# Mutating a minibinder against a GNAT family acetyltransferase

The target is an acetyltransferase of the GNAT family.

Target sequence: MISALAGEPAAQHHIRARWDTQQSDDGVYLIAERDGEIVGQTILLRRSKYDELRADADPAEINALQAYVRRHGIGTAIIRAAEAIAAGEWNRSAIGLAVGLDNDPARALYERLGYEPWSGPHLLDYWTEQAADGSVVRTHNDPCEYLIKTF

Starting binder sequence: MKISINKETGIIEIFLKLKSKEELEKIKENIKELRKVLKKNGYSILVVYNPELQVLIVISPRSKEER

In silico complex, binder last:
Amino acid sequence: MISALAGEPAAQHHIRARWDTQQSDDGVYLIAERDGEIVGQTILLRRSKYDELRADADPAEINALQAYVRRHGIGTAIIRAAEAIAAGEWNRSAIGLAVGLDNDPARALYERLGYEPWSGPHLLDYWTEQAADGSVVRTHNDPCEYLIKTF
Amino acid sequence: MKISINKETGIIEIFLKLKSKEELEKIKENIKELRKVLKKNGYSILVVYNPELQVLIVISPRSKEER
């Protein structure tokens, strides 16, 4: 699915605002641009948000990856940038991400890029929807599979 | 500057750590011109960056179905 963020100016505004106030201790936002247009983004965490992963492989983690235009390799480029940072700048030994159980296209992409299923149990992907002022609107716990790549 | 080439996919990755936001904007401007040449030769180019000025330039072959 083409990302909904491409057609929602408020969501793009939040990405730009968060860019300006980046949380450097936990990780970084990655922005992909083509011809001055933001075409994708992700959060790259220094360590997985999942305690189970931190107790095992302790990988860096790709979170909230969105590619607003499906073709042209945007997701691949963002993933490769995350890998280069995690391996080369942060000296992490692995990188991973949670994928929704019904997201076969994403799973296929990561598998082509060398990611493999983590041997642990399925996880609950905890995340919160927030209003513009930062207050929590809704909390989600989605079952997911974890994929991991060692460097 | 680190450069990697995946000969199986043809993807070229150029990783940079820049010293200023001005350098990033200058690189983006230069990439607009480079993209014209790359597009004619069947390649796409993307810039992936973050506020710490870590920048990945990704040059990828376009598939015939995407051209």

Every structure and binding outcome here is a computational prediction, and none comes from an assay.

## K28H

What happens when histidine replaces K28 in the binder's first helix? Predicted binding is unchanged. The lysine forms a salt bridge with target E33, whereas the shorter histidine only grazes target R16 and E33. Other contacts shift too, including a new backbone hydrogen bond from binder I45 to target D35, which may offset the loss. The starting sequence remains the working design, the one each variant is built from and compared with.

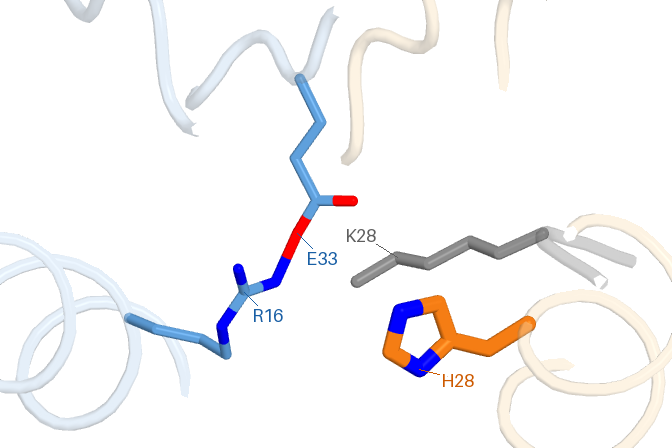
K28H beside target R16 and E33, with the old side chain in gray, the new one in orange and target residues in blue. The close-ups each come from a single predicted structure, whose polar contacts are dashed; a bond that most other predictions lack is treated as absent in the text.

## N50L

Can leucine stand in for N50 on the binder's third strand? The mutation is expected to hurt badly. The asparagine rests against target V28 and L30, which might seem good company for leucine, yet the variant has no reliably modelled binding position. One possibility is that the bulkier side chain lacks room.

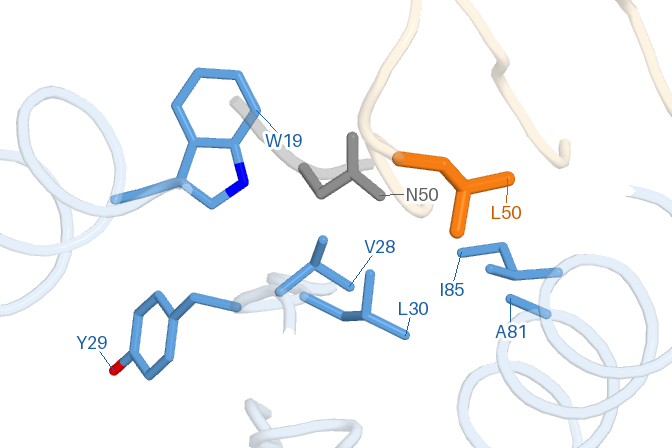
N50L with target W19, V28, Y29, L30, A81 and I85.

## R35P/E52Q

What if the binder gives up charges in its first helix and in the loop after strand 3? With R35P/E52Q, predicted binding stays about level. Binder R35 loses its salt bridge to target D35, and binder E52 loses its own to target R46. Both bridges appear dispensable, perhaps because water competes well for such charges. Neither mutation is kept.

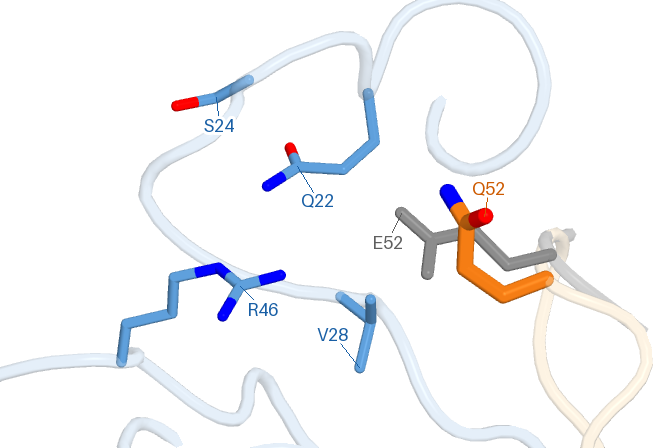
E52Q with target Q22, S24, V28 and R46.

## Y49K/Q54H

How does the binder fare with Y49K on strand 3 and Q54H on strand 4? Predicted binding is essentially the same, and the pair is left behind. Lysine preserves the tyrosine's backbone hydrogen bond to target I31 and still lies against target W19, while trading a hydrogen bond with target E33 for a salt bridge. Histidine keeps the glutamine's contact with target I85 and also reaches E89. Salt bridges from the binder's first helix disappear, so gains and losses may cancel.

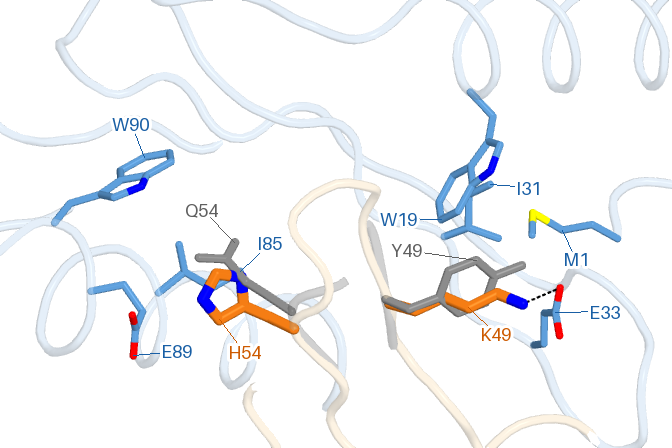
Y49K/Q54H with target residues including W19, I31, E33, I85 and E89.

## N50Y

Does an aromatic ring suit binder position 50? N50Y sharply reduces predicted binding. Where asparagine fits against target V28 and L30, tyrosine leaves the complex without a dependable structure. Tyrosine and leucine differ in chemistry but both exceed asparagine in size, which points to crowding.

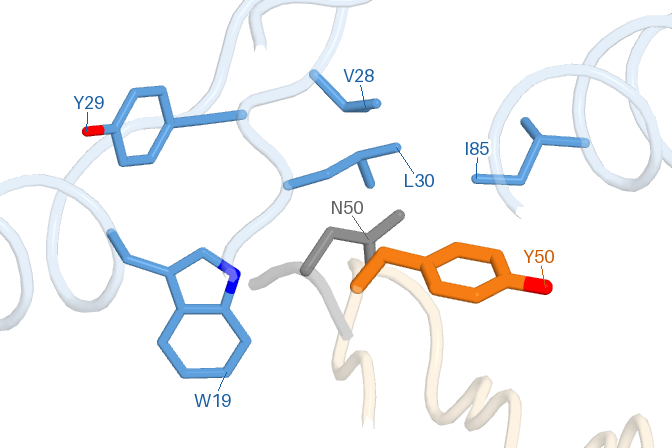
N50Y with target W19, V28, Y29, L30 and I85.

## L46R

What does arginine do in place of L46, earlier on the binder's third strand? It is expected to hurt. The leucine nestles against target R34 and I74, and the variant's placement is too uncertain to read contacts from. Arginine would plausibly bring a positive charge up to target R34 while giving I74 a poorer nonpolar partner.

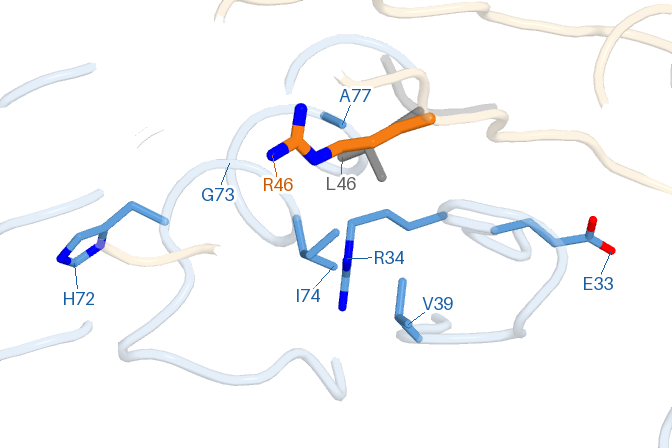
L46R with target residues including R34, V39, I74 and A77.

## Y49P

Can the same strand take a proline? With Y49P, predicted binding falls steeply and no trustworthy complex emerges. Binder Y49 touches target W19, I31 and E33, and its backbone hydrogen-bonds to I31. Proline has no amide hydrogen to donate and distorts strands. Since lysine preserves that bond and is tolerated in Y49K/Q54H, the backbone probably matters more here than the aromatic ring.

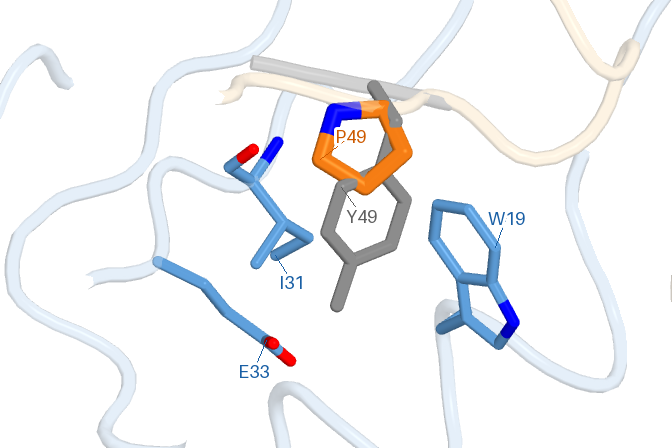
Y49P laid onto the earlier design's pose, with target W19, I31 and E33.

## F15V

What follows from shrinking F15, on the binder's second strand, to valine? Predicted binding is reduced. The phenyl ring lies across A84, I85 and E89 on a target helix, while valine makes no lasting contact with the target. Valine is hydrophobic and well suited to strands, but it seems too short to span this gap.

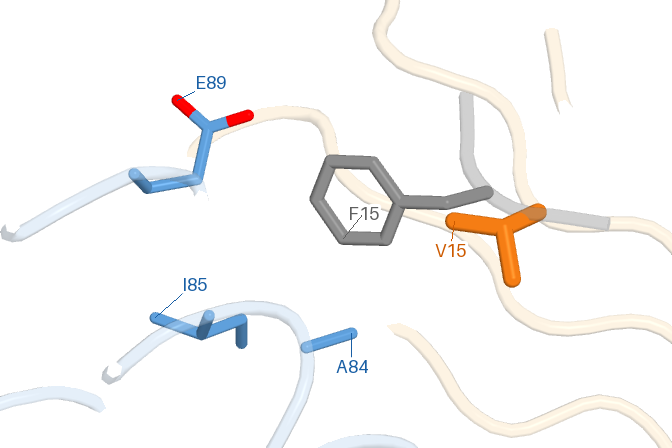
F15V with target A84, I85 and E89.

## P51S/K64L

What about P51S in the binder loop after strand 3, together with K64L in its second helix? Predicted binding is improved, and this variant becomes the working design. The contacts do not explain why. The proline's packing against target W19 and Q22 is lost, serine finds no stable partner, and position 64 has none before or after. Serine may let the loop relax, but neither mutation can be credited alone.

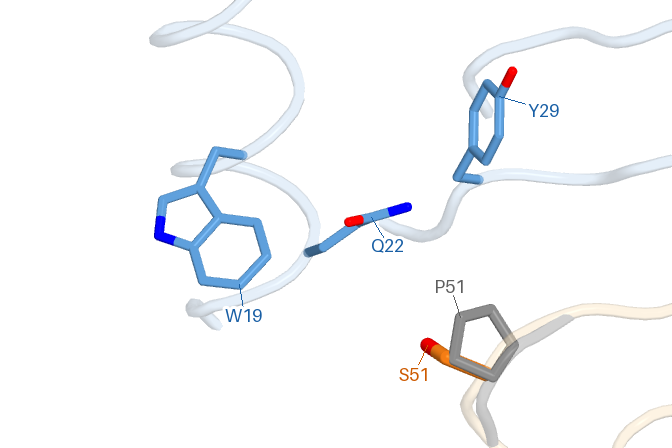
P51S with target W19, Q22 and Y29.

## Q54R/E65S

How does this new working design respond to Q54R on strand 4 and E65S in helix 2? The pair is expected to hurt. Binder position 54 exchanges packing on target I85 for a salt bridge with E89, and position 65 exchanges contact with target H72 for a backbone hydrogen bond to R34. Meanwhile, binder F15, L56 and V58 each lose some packing along the target helix, which may outweigh the new polar bonds.

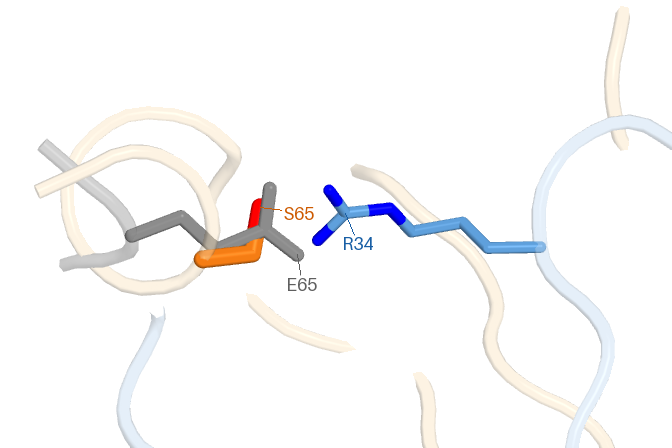
E65S near target R34, with the old binder laid onto the new pose.

## V47K/V48Q

Can polar residues replace the valines in the middle of the binder's third strand? V47K/V48Q greatly reduces predicted binding, leaving no convincing bound arrangement. Binder V47 pairs its backbone with target E33, while V48 sits among target A32, A77, I78 and A81. Burying a glutamine amide in that nonpolar pocket is a likely cost, although the effects of the two mutations cannot be separated.

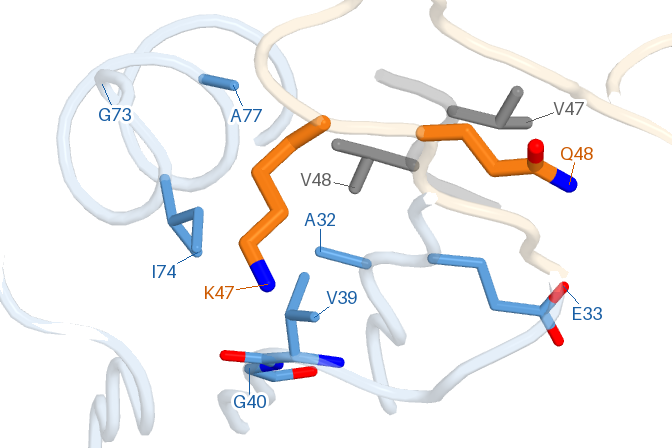
V47K/V48Q laid onto the earlier design's pose, with target residues including A32, E33, I74 and A77.

## F15N

Would a small polar side chain serve at binder position 15? F15N lowers predicted binding. Asparagine only brushes target A84, giving up the ring's broad contact with A84, I85 and E89. Together with F15V, this suggests that the patch needs a large nonpolar surface to cover it.

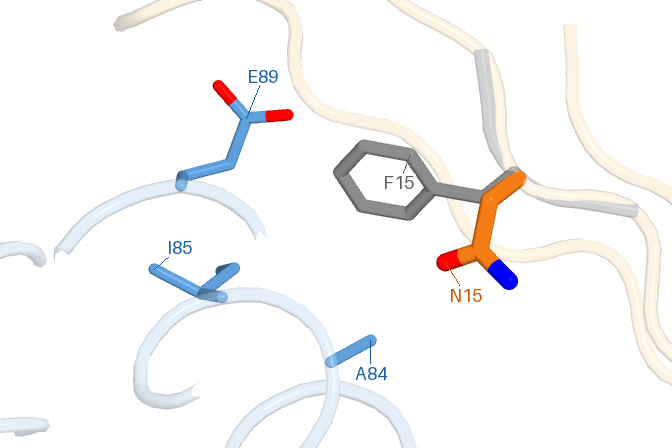
F15N with target A84, I85 and E89.

## V47F

Does extra bulk matter at position 47 of the binder's third strand? V47F makes no appreciable difference to predicted binding, so valine stays. Both residues form the same backbone hydrogen bond with target E33. Neighbouring side chains on a strand point in opposite directions, so this one probably faces away from the pocket that holds binder V48.

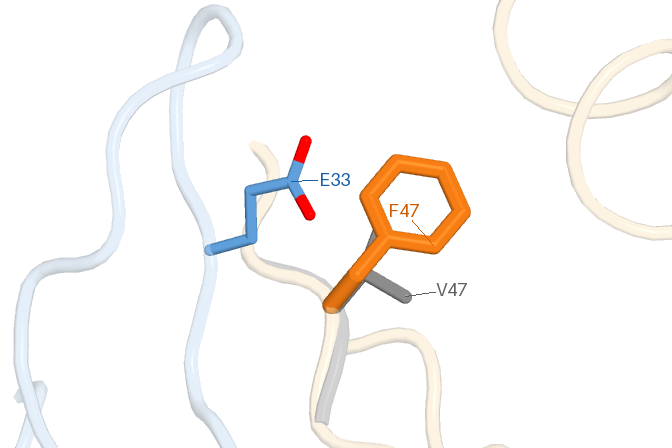
V47F with target E33.

## N50G

What if binder position 50 has no side chain at all? N50G is expected to help, and it joins P51S/K64L in the working design. Glycine gives up the asparagine's packing on target V28 and L30, only skimming Y29 and L30. Next door, however, binder S51 now hydrogen-bonds to the backbone of target Y29 through both its own backbone and its side chain.

Elsewhere, binder K17 takes over from F15 against target E89, and binder K28 loses its salt bridge. A reasonable reading is that glycine lets the binder and target strands draw together and extend their pairing, which also fits the large predicted losses with leucine and tyrosine.

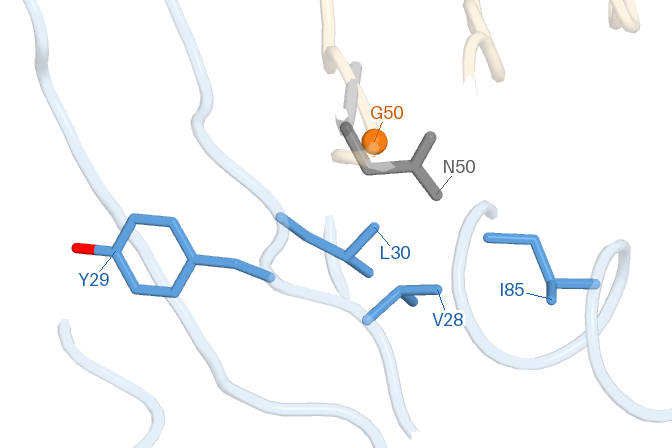
N50G with target V28, Y29, L30 and I85.

## S4T/R67Q

What comes of S4T on the binder's first strand and R67Q at its C-terminus? Predicted binding is unchanged, and neither is carried forward. Threonine loses the serine's faint contact with target R80, and glutamine, like arginine, hardly reaches target R71. Both positions seem peripheral.

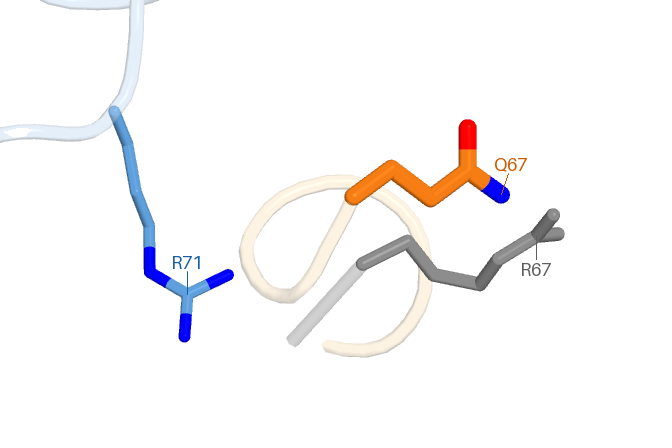
R67Q with target R71.

## V48L/G50F

How do larger hydrophobic residues fare on the binder's third strand? V48L/G50F is expected to hurt severely, and the binder can no longer be placed with confidence. Leucine may overfill the pocket that valine occupies between target A32 and the helix. Phenylalanine puts bulk back beside target Y29 and L30. Given the earlier results at position 50, that could be enough by itself, so the effect of V48L remains open.

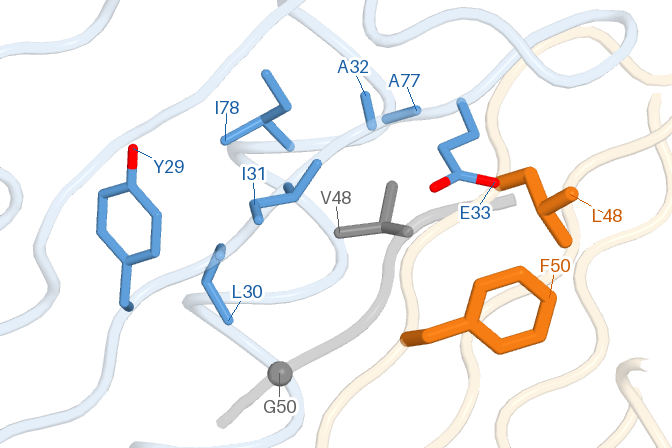
V48L/G50F laid onto the earlier design's pose, with target residues including Y29, L30, A32, A77 and I78.

## Q54H/E65A

What happens when Q54H on the binder's fourth strand is paired with E65A in its second helix? Predicted binding is reduced. In the working design, binder Q54 now hydrogen-bonds to target E89 as well as touching I85, and binder E65 forms a salt bridge with target R34. Histidine retains only the I85 contact, while alanine swaps the bridge for backbone hydrogen bonding to target H72. Either loss could be responsible, and Q54H was tolerated earlier in a different setting.

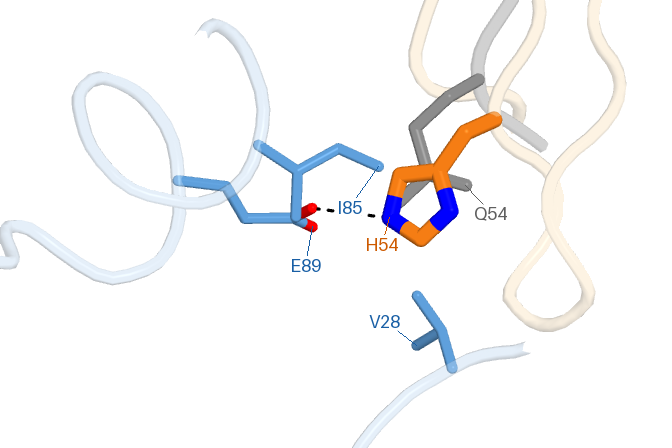
Q54H with target V28, I85 and E89.

## Q54I

Is isoleucine a match for binder position 54? Q54I reduces predicted binding by a wide margin. It still touches target I85 but cannot make glutamine's hydrogen bond to E89. The disturbance also spreads: binder F15 leaves target I85, and binder S51 loses its hydrogen bonds to target Y29. Isoleucine branches close to the backbone and may wedge this end of the interface open.

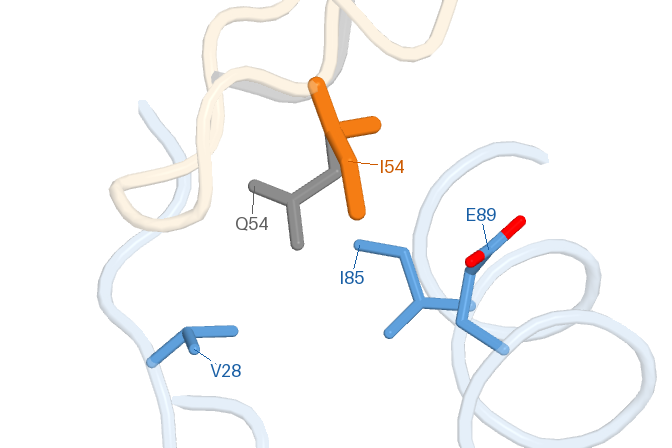
Q54I with target V28, I85 and E89.

## R67Q

Does R67Q, at the binder's C-terminus, have an effect on its own? Predicted binding holds steady, so arginine is retained. A glancing contact with target R71 becomes a backbone hydrogen bond, but such a bond at a presumably mobile chain end may be worth little.

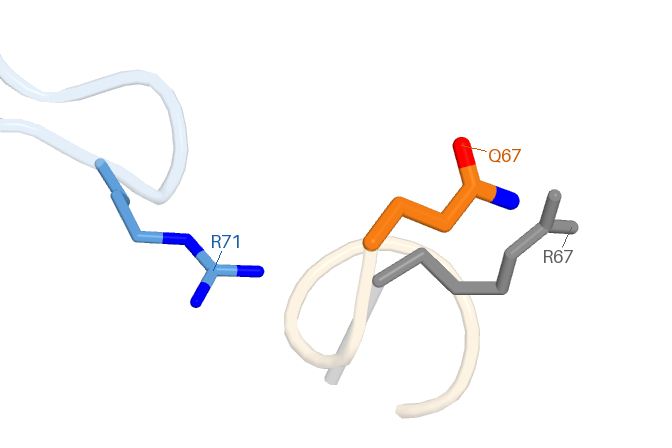
R67Q beside target R71.

## The resulting design: N50G/P51S/K64L

The best design overall carries N50G/P51S/K64L. Its predicted binding is much improved over the start, and its interface is modelled with confidence.

Final binder sequence: MKISINKETGIIEIFLKLKSKEELEKIKENIKELRKVLKKNGYSILVVYGSELQVLIVISPRSLEER

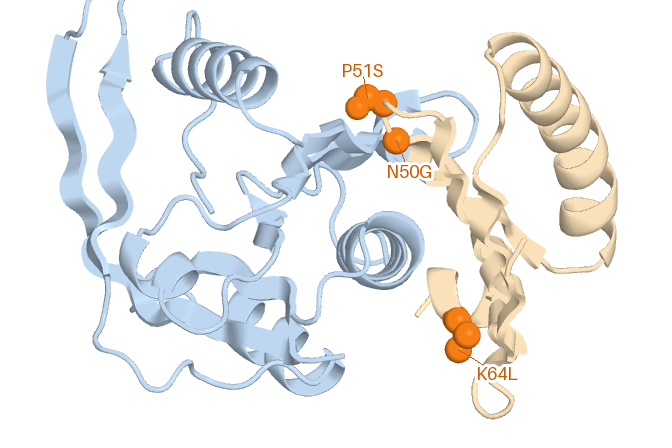
The whole final complex, with the target in pale blue, the binder in pale orange and side chains that differ from the start as orange spheres.

## What this target wants from a binder

The predictions favor a binder strand that pairs with the target's sheet, with backbone hydrogen bonds from binder positions 47, 49 and 51 to target E33, I31 and Y29. Side chains at 47 and 49 have some freedom, provided the backbone can still pair. Position 50 does best with glycine among the residues tried, with serine at 51 bonding to the target backbone beside it.

They also favor nonpolar packing against the neighbouring target helix: leucine at binder position 46 against target I74, valine at 48 in the pocket of target A32, A77, I78 and A81, and a large ring at 15 over target A84 and I85. At binder position 54, glutamine combines packing on target I85 with a hydrogen bond to E89. Binder E13 and L56 engage target R80 too, though no variant tests them.

The changes predicted to hurt include bulk at binder position 50, proline at 49, arginine at 46, small residues at 15, isoleucine at 54 and a polar pair at 47 and 48. Salt bridges from the binder's first helix and contacts at its chain ends appear to matter much less than a closely paired strand with snug hydrophobic packing alongside.